Q: What surface does the nanobody cover on its target, a bacterial response regulator transcription factor? Here are the sequences.

Target: MISKDYKVLVVDDEDEVREMIRRILRFSNYQVIEARDGDEGLQKAVDEKPDLITLDIMMPGKDGFRLCAELKQHAATKHIPVVVLTVAGSRKKAMNAGADYYMNKLFSIDEFVKVINHLVGRRPSEQPSA

Starting nanobody: QVQLQESGGGLVQAGGSLRLSCAASGTTIRDVYSGWYRQAPGKEREFVATIRRRGSIYYADSVKGRFTISRDNAKNTVYLQMNSLKPEDTAVYYCAVFRRSPSRYFLLRAYWGQGTQVTVSS

Modelled complex:
Amino acid sequence: MISKDYKVLVVDDEDEVREMIRRILRFSNYQVIEARDGDEGLQKAVDEKPDLITLDIMMPGKDGFRLCAELKQHAATKHIPVVVLTVAGSRKKAMNAGADYYMNKLFSIDEFVKVINHLVGRRPSEQPSA
Amino acid sequence: QVQLQESGGGLVQAGGSLRLSCAASGTTIRDVYSGWYRQAPGKEREFVATIRRRGSIYYADSVKGRFTISRDNAKNTVYLQMNSLKPEDTAVYYCAVFRRSPSRYFLLRAYWGQGTQVTVSS
Repeated sequence: MISKDYKVLVVDDEDEVREMIRRILRFSNYQVIEARDGDEGLQKAVDEKPDLITLDIMMPGKDGFRLCAELKQHAATKHIPVVVLTVAGSRKKAMNAGADYYMNKLFSIDEFVKVINHLVGRRPSEQPSA
Repeated sequence: QVQLQESGGGLVQAGGSLRLSCAASGTTIRDVYSGWYRQAPGKEREFVATIRRRGSIYYADSVKGRFTISRDNAKNTVYLQMNSLKPEDTAVYYCAVFRRSPSRYFLLRAYWGQGTQVTVSS
């Protein structure tokens, strides 16, 4: 009867935005792991084996396009769904880097949660009700 | 109410420079994402540069090395220094800020200026 505990890695160098995404996901009964840059994101994806990764494109150093490509080529992480979240960049460039989904950060929270639930394979009966 | 007012556009020869300014009111530039976008006739509005709350900066590949985004928190103003301008930089340039949405249904809300025309001639 107990739902699977799904784990999401959130990669974003902006603390306030990362915290808001964490709160949204925790309200939807996700465990959340956080990373502040692309190198930390790759390492935690390998070490923590999340069920899904959200990442921002606009990061200094290793940007989200490069991180996405590396995740999709790494044996330990290539199967993990990757959602690109950004106010910048291109859907085409994100999909070419291997992203499974692209969302503008102006998204509806309900739509964001629906996309996450779908990509991890969560059934509707496992979702919290308001 | 958040309001953004761009200035500094104009006509310039290829190879020239312009500096765009975006004066903000109703929000504190330090506390938000801010950036520059542009739209050429018949094309989609495209990303140019952003500066984040903590000061990290990201540029579109097409402008990297030529454009510099900066801000002056005391003047509540964001700048775009555009050097080595090319005819393909011709566009209306828009300032944008993105802040926490007041609606519980959205993560962020965008606020846009009215735009300033930049025209680069051969």

A: Mostly loops and helices: an acidic stretch at target D12 to E16, a patch around M58 and V87, and a largely hydrophobic area comprising M20, I21 and K105 to I109. Numbering is sequential along each chain, without an antibody scheme. All structures and outcomes here are computed, not measured.

Q: The first step is R54→S in the binder's CDR2. What happens?

A: It is predicted to be harmless, with no real gain, so the starting design remains the current lead. Serine gives up a salt bridge to target D15, which suggests that this pairing contributes little.

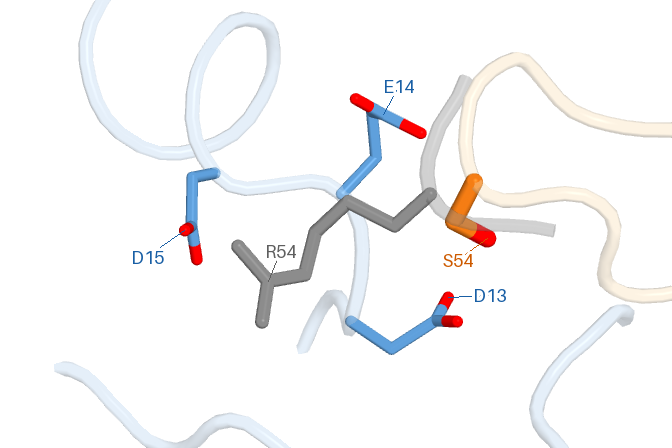
R54→S beside target D13, E14 and D15, with the old side chain gray, the new one orange and target residues blue. These views use one predicted model apiece and draw its polar contacts as dashes; some don't hold up in repeat predictions, and the text doesn't count them.

Q: What about Y105→S/F106→M in CDR3?

A: The predicted effect is neutral, and the pair is not kept. Serine retains the backbone hydrogen bond to target I109, and methionine still lies against target F107 and S108. Neither aromatic ring seems essential.

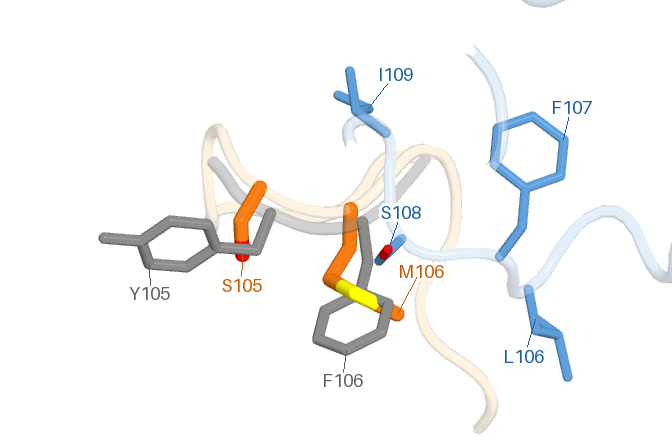
Y105→S/F106→M near target L106 to I109.

Q: And R30→G in CDR1?

A: This is predicted to be helpful and becomes the current lead. Neither residue holds a steady contact with the target. Elsewhere, binder V32 meets target E14, and binder R52 loses both its salt bridge to target D12 and its closeness to the like charge of target K105. The contacts give no clear explanation.

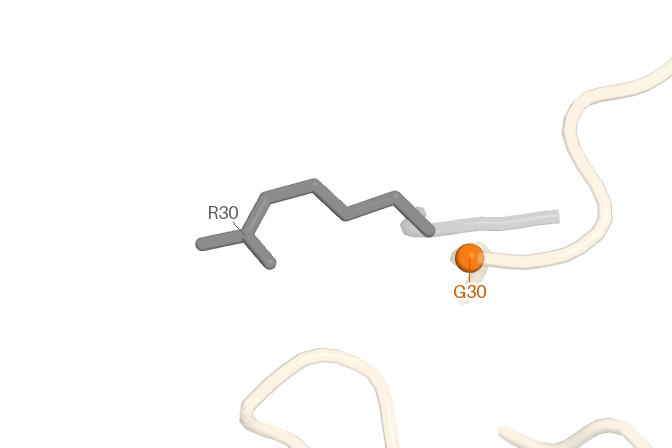
R30→G, with no target residue close enough to draw.

Q: How does T50→V/R100→E fare?

A: It is predicted to be very harmful. In CDR2, valine touches target M58 as threonine did. In CDR3, glutamate still touches target M20 but brings negative charge close to E16. Repulsion is plausible, though the two substitutions cannot be separated.

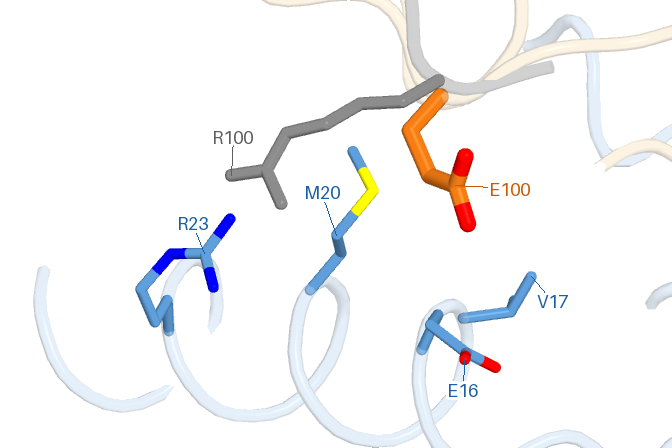
R100→E among target E16, V17, M20 and R23.

Q: What does L108→M do in CDR3?

A: A strongly harmful effect is predicted. Methionine stays against target K105 and adds a backbone hydrogen bond there, while binder Y33 loses its own hydrogen bond to that lysine and binder V32 leaves target E14. These shifts do not clearly account for so large a drop.

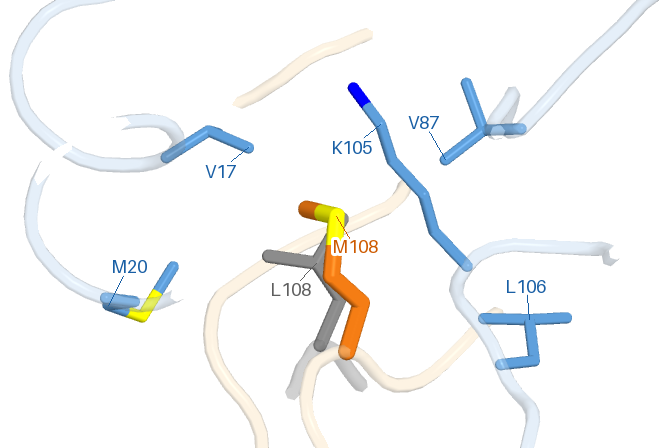
L108→M near target V87, K105 and L106.

Q: And Y58→E in CDR2?

A: That substitution is predicted to be harmful. Tyrosine rests against target I57, M58 and D63 and hydrogen-bonds to D63. Glutamate keeps only the M58 contact, and an acid is probably a poor partner for the aspartate.

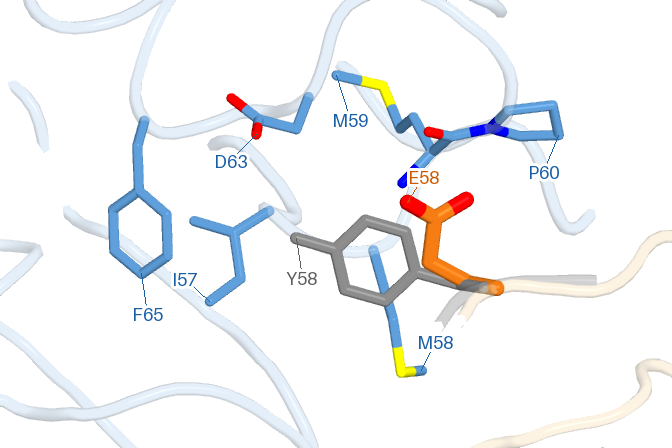
Y58→E beside target I57, M58 and D63.

Q: What happens with R100→D/F106→V?

A: Together they are predicted to be very harmful. The old residues touched target M20, F107 and S108, but the variant cannot be placed reliably on the target, so its contacts are unknown. An acid near target E16 is again a suspect, although the smaller valine could also matter.

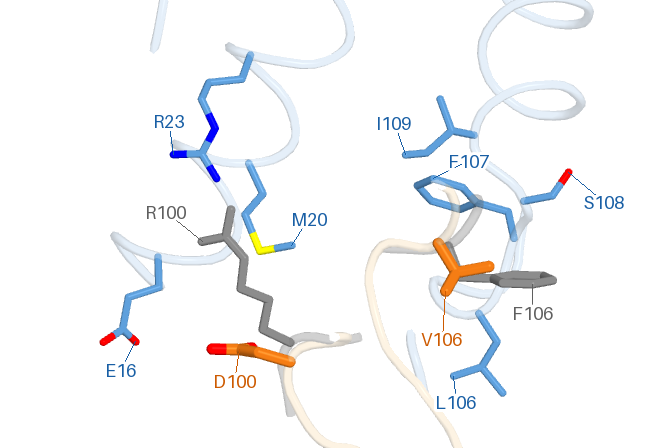
R100→D/F106→V with target E16, M20, R23 and L106 to I109.

Q: What comes of R100→L/Y105→G?

A: Predicted to be helpful, the pair joins G30 in the current lead. Arginine touched target M20 but sat near the like charge of R23, whereas leucine fits against target E16, V17 and M20. Glycine keeps the backbone bond to target I109. Binder P102 now reaches target M20, and binder L107 and L108 gain backbone hydrogen bonds to target F107 and K105, respectively. Nonpolar packing and a more pliable loop may both help seat CDR3.

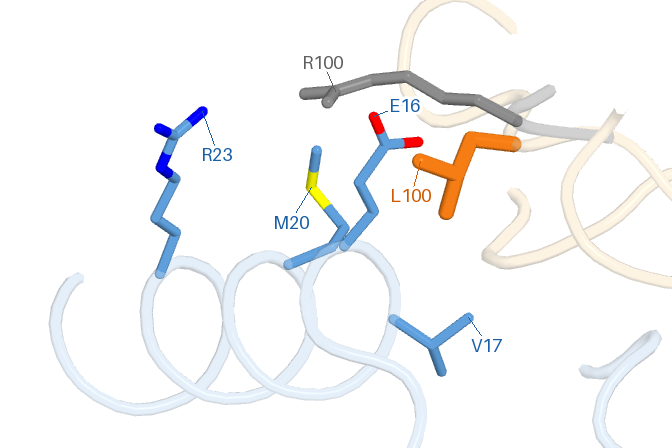
R100→L among target E16, V17, M20 and R23.

Q: How about L107→M in the same loop?

A: This one is predicted to be harmful. Leucine nestles against target M20, I21, K105 and F107. Methionine keeps I21 and K105 and reaches target F112, but loses M20 and F107, including the backbone bond. The branched shape of leucine may fit this hydrophobic spot better.

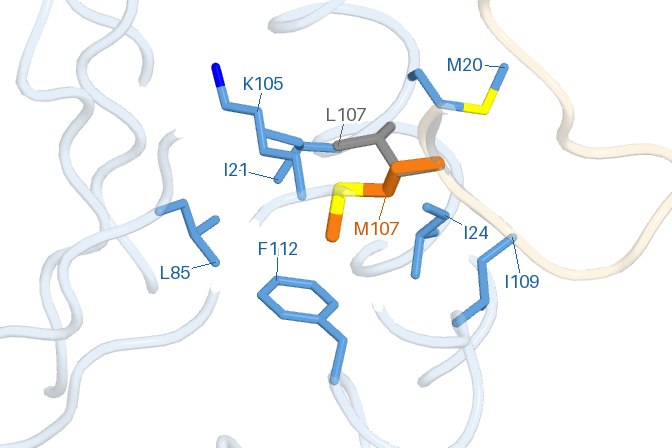
L107→M near target M20, I21, K105 and F112.

Q: And V32→I/F106→L?

A: The step is predicted to be helpful, and both substitutions enter the current lead. In CDR1, isoleucine touches target E16 where valine touched E14. The new leucine only grazes target L106 to I109, whereas phenylalanine lay against F107 and S108. These contacts do not make the reason obvious, and neither substitution can be credited alone.

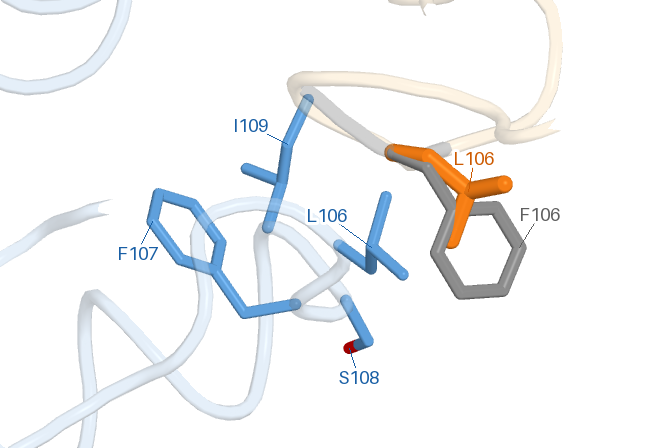
F106→L beside target L106, F107, S108 and I109.

Q: What does I57→T/L108→M give?

A: It is predicted to be harmless, and the current lead is unchanged. Binder position 57 in CDR2 has no lasting target contact either way, and methionine matches leucine's packing and backbone bond at target K105. L108→M alone was very harmful earlier, so its effect seems to depend on the surrounding sequence.

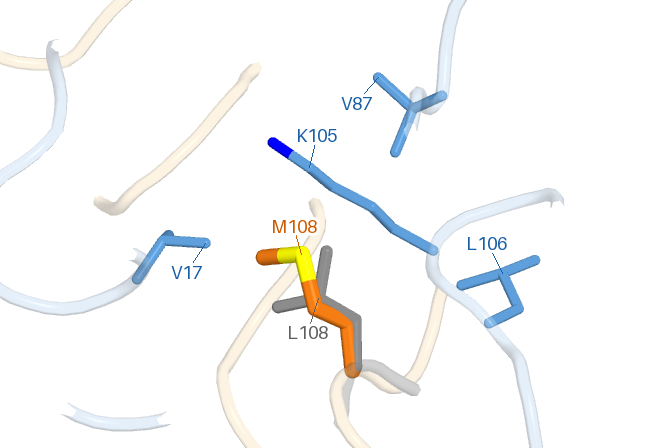
L108→M near target V17, V87, K105 and L106.

Q: What about Y58→A?

A: Alanine is predicted to be harmful there. It touches only target P60, giving up the ring's contacts with I57, M58 and D63. Binder Y33 also leaves target M58 and V87, and binder Y37 loses its hydrogen bond to the V87 backbone. New framework contacts along target V87 to G89 apparently do not compensate.

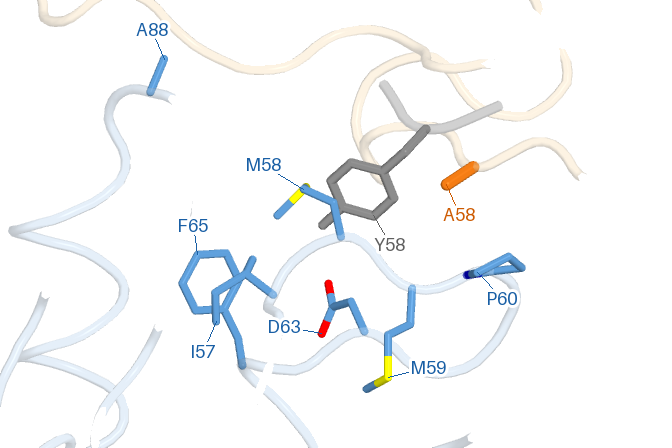
Y58→A beside target I57, M58, P60 and D63.

Q: How does Y58→E/F98→Y turn out?

A: Harmful, according to the prediction. In CDR3, the new tyrosine lies against target V87 and L106 just as phenylalanine did. Glutamate again loses target I57 and D63, making it the likelier cause given its earlier result alone.

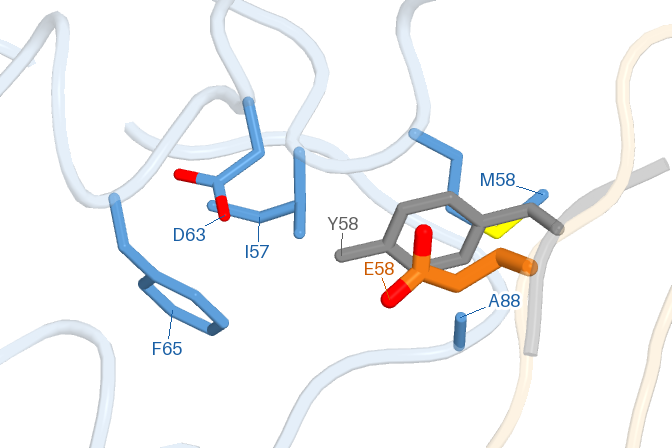
Y58→E near target I57, M58, D63 and F65.

Q: And Y58→L/G105→K?

A: This combination is predicted to be very harmful. Leucine keeps target I57 and M58 but cannot supply the hydrogen bond to D63. Lysine preserves the backbone bond to target I109, yet binder P102 comes away from target M20. Either the missing tyrosine or a disturbed CDR3 could be responsible.

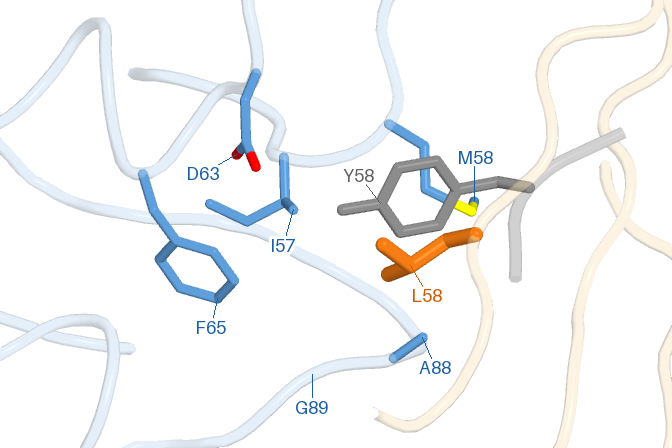
Y58→L near target I57, M58, D63 and F65.

Q: What is the effect of R54→D/L107→Q?

A: It is predicted to be harmful. Aspartate trades the salt bridge to target D15 for a like charge near D13. Glutamine hydrogen-bonds to the backbone of target F107 and touches I109, but abandons M20 and I21. Charge repulsion and lost hydrophobic packing may both contribute.

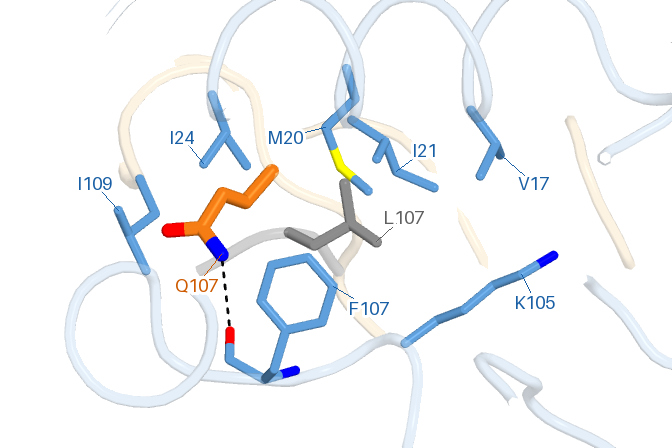
L107→Q among target M20, I21, F107 and I109.

Q: And Y58→E by itself on the current lead?

A: Here too it is predicted to be harmful. Only its contact with target M58 survives, and binder Y33 slips off target E14. This supports the inference that the tyrosine's packing and hydrogen bond matter in both backgrounds.

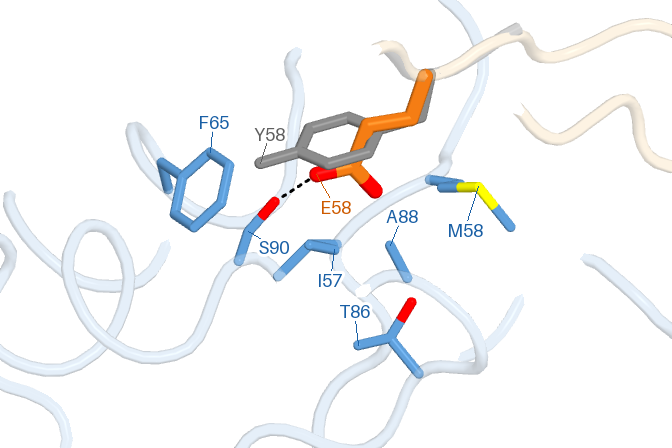
Y58→E near target I57, M58, F65 and A88, with the old binder laid onto the new pose.

Q: Which design is best overall?

A: The one carrying R30→G/V32→I/R100→L/Y105→G/F106→L. It is predicted to be far better than the start, and its interface is modelled with confidence.

Its sequence: QVQLQESGGGLVQAGGSLRLSCAASGTTIGDIYSGWYRQAPGKEREFVATIRRRGSIYYADSVKGRFTISRDNAKNTVYLQMNSLKPEDTAVYYCAVFRLSPSRGLLLRAYWGQGTQVTVSS

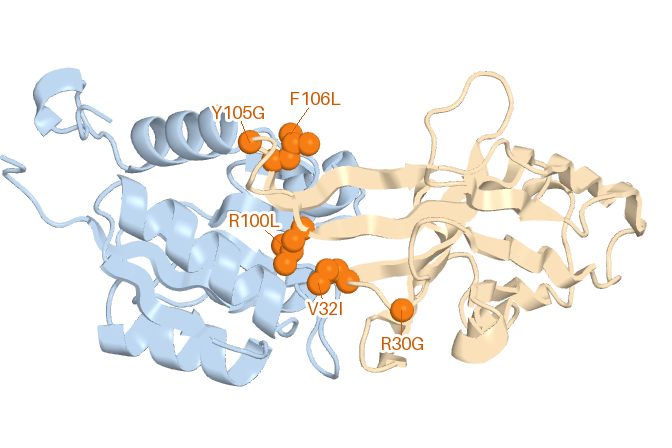
The whole final complex, with the target pale blue, the binder pale orange and side chains that differ from the start as orange spheres.

Q: So what does this target want from a binder?

A: The predictions favor tyrosine at binder position 58, covering target I57 and M58 while hydrogen-bonding to D63, and leucine at binder 107 against target M20 and I21. They also favor a CDR3 held by backbone bonds to target K105, F107 and I109, with leucine at binder 100 and glycine at 105, which helped as a pair. Binder G30 and the I32/L106 pair are favored for less clear reasons.

Binder Y33, Y37, F47 and F98 cover the patch around target M58 and V87, while binder R52 to R54 form salt bridges with the acidic stretch, though R54 appears dispensable. The predictions argue against acids at binder 58 and against methionine at 107. Acids at 54 or 100 and glutamine at 107 also look best avoided, although that evidence comes only from paired substitutions.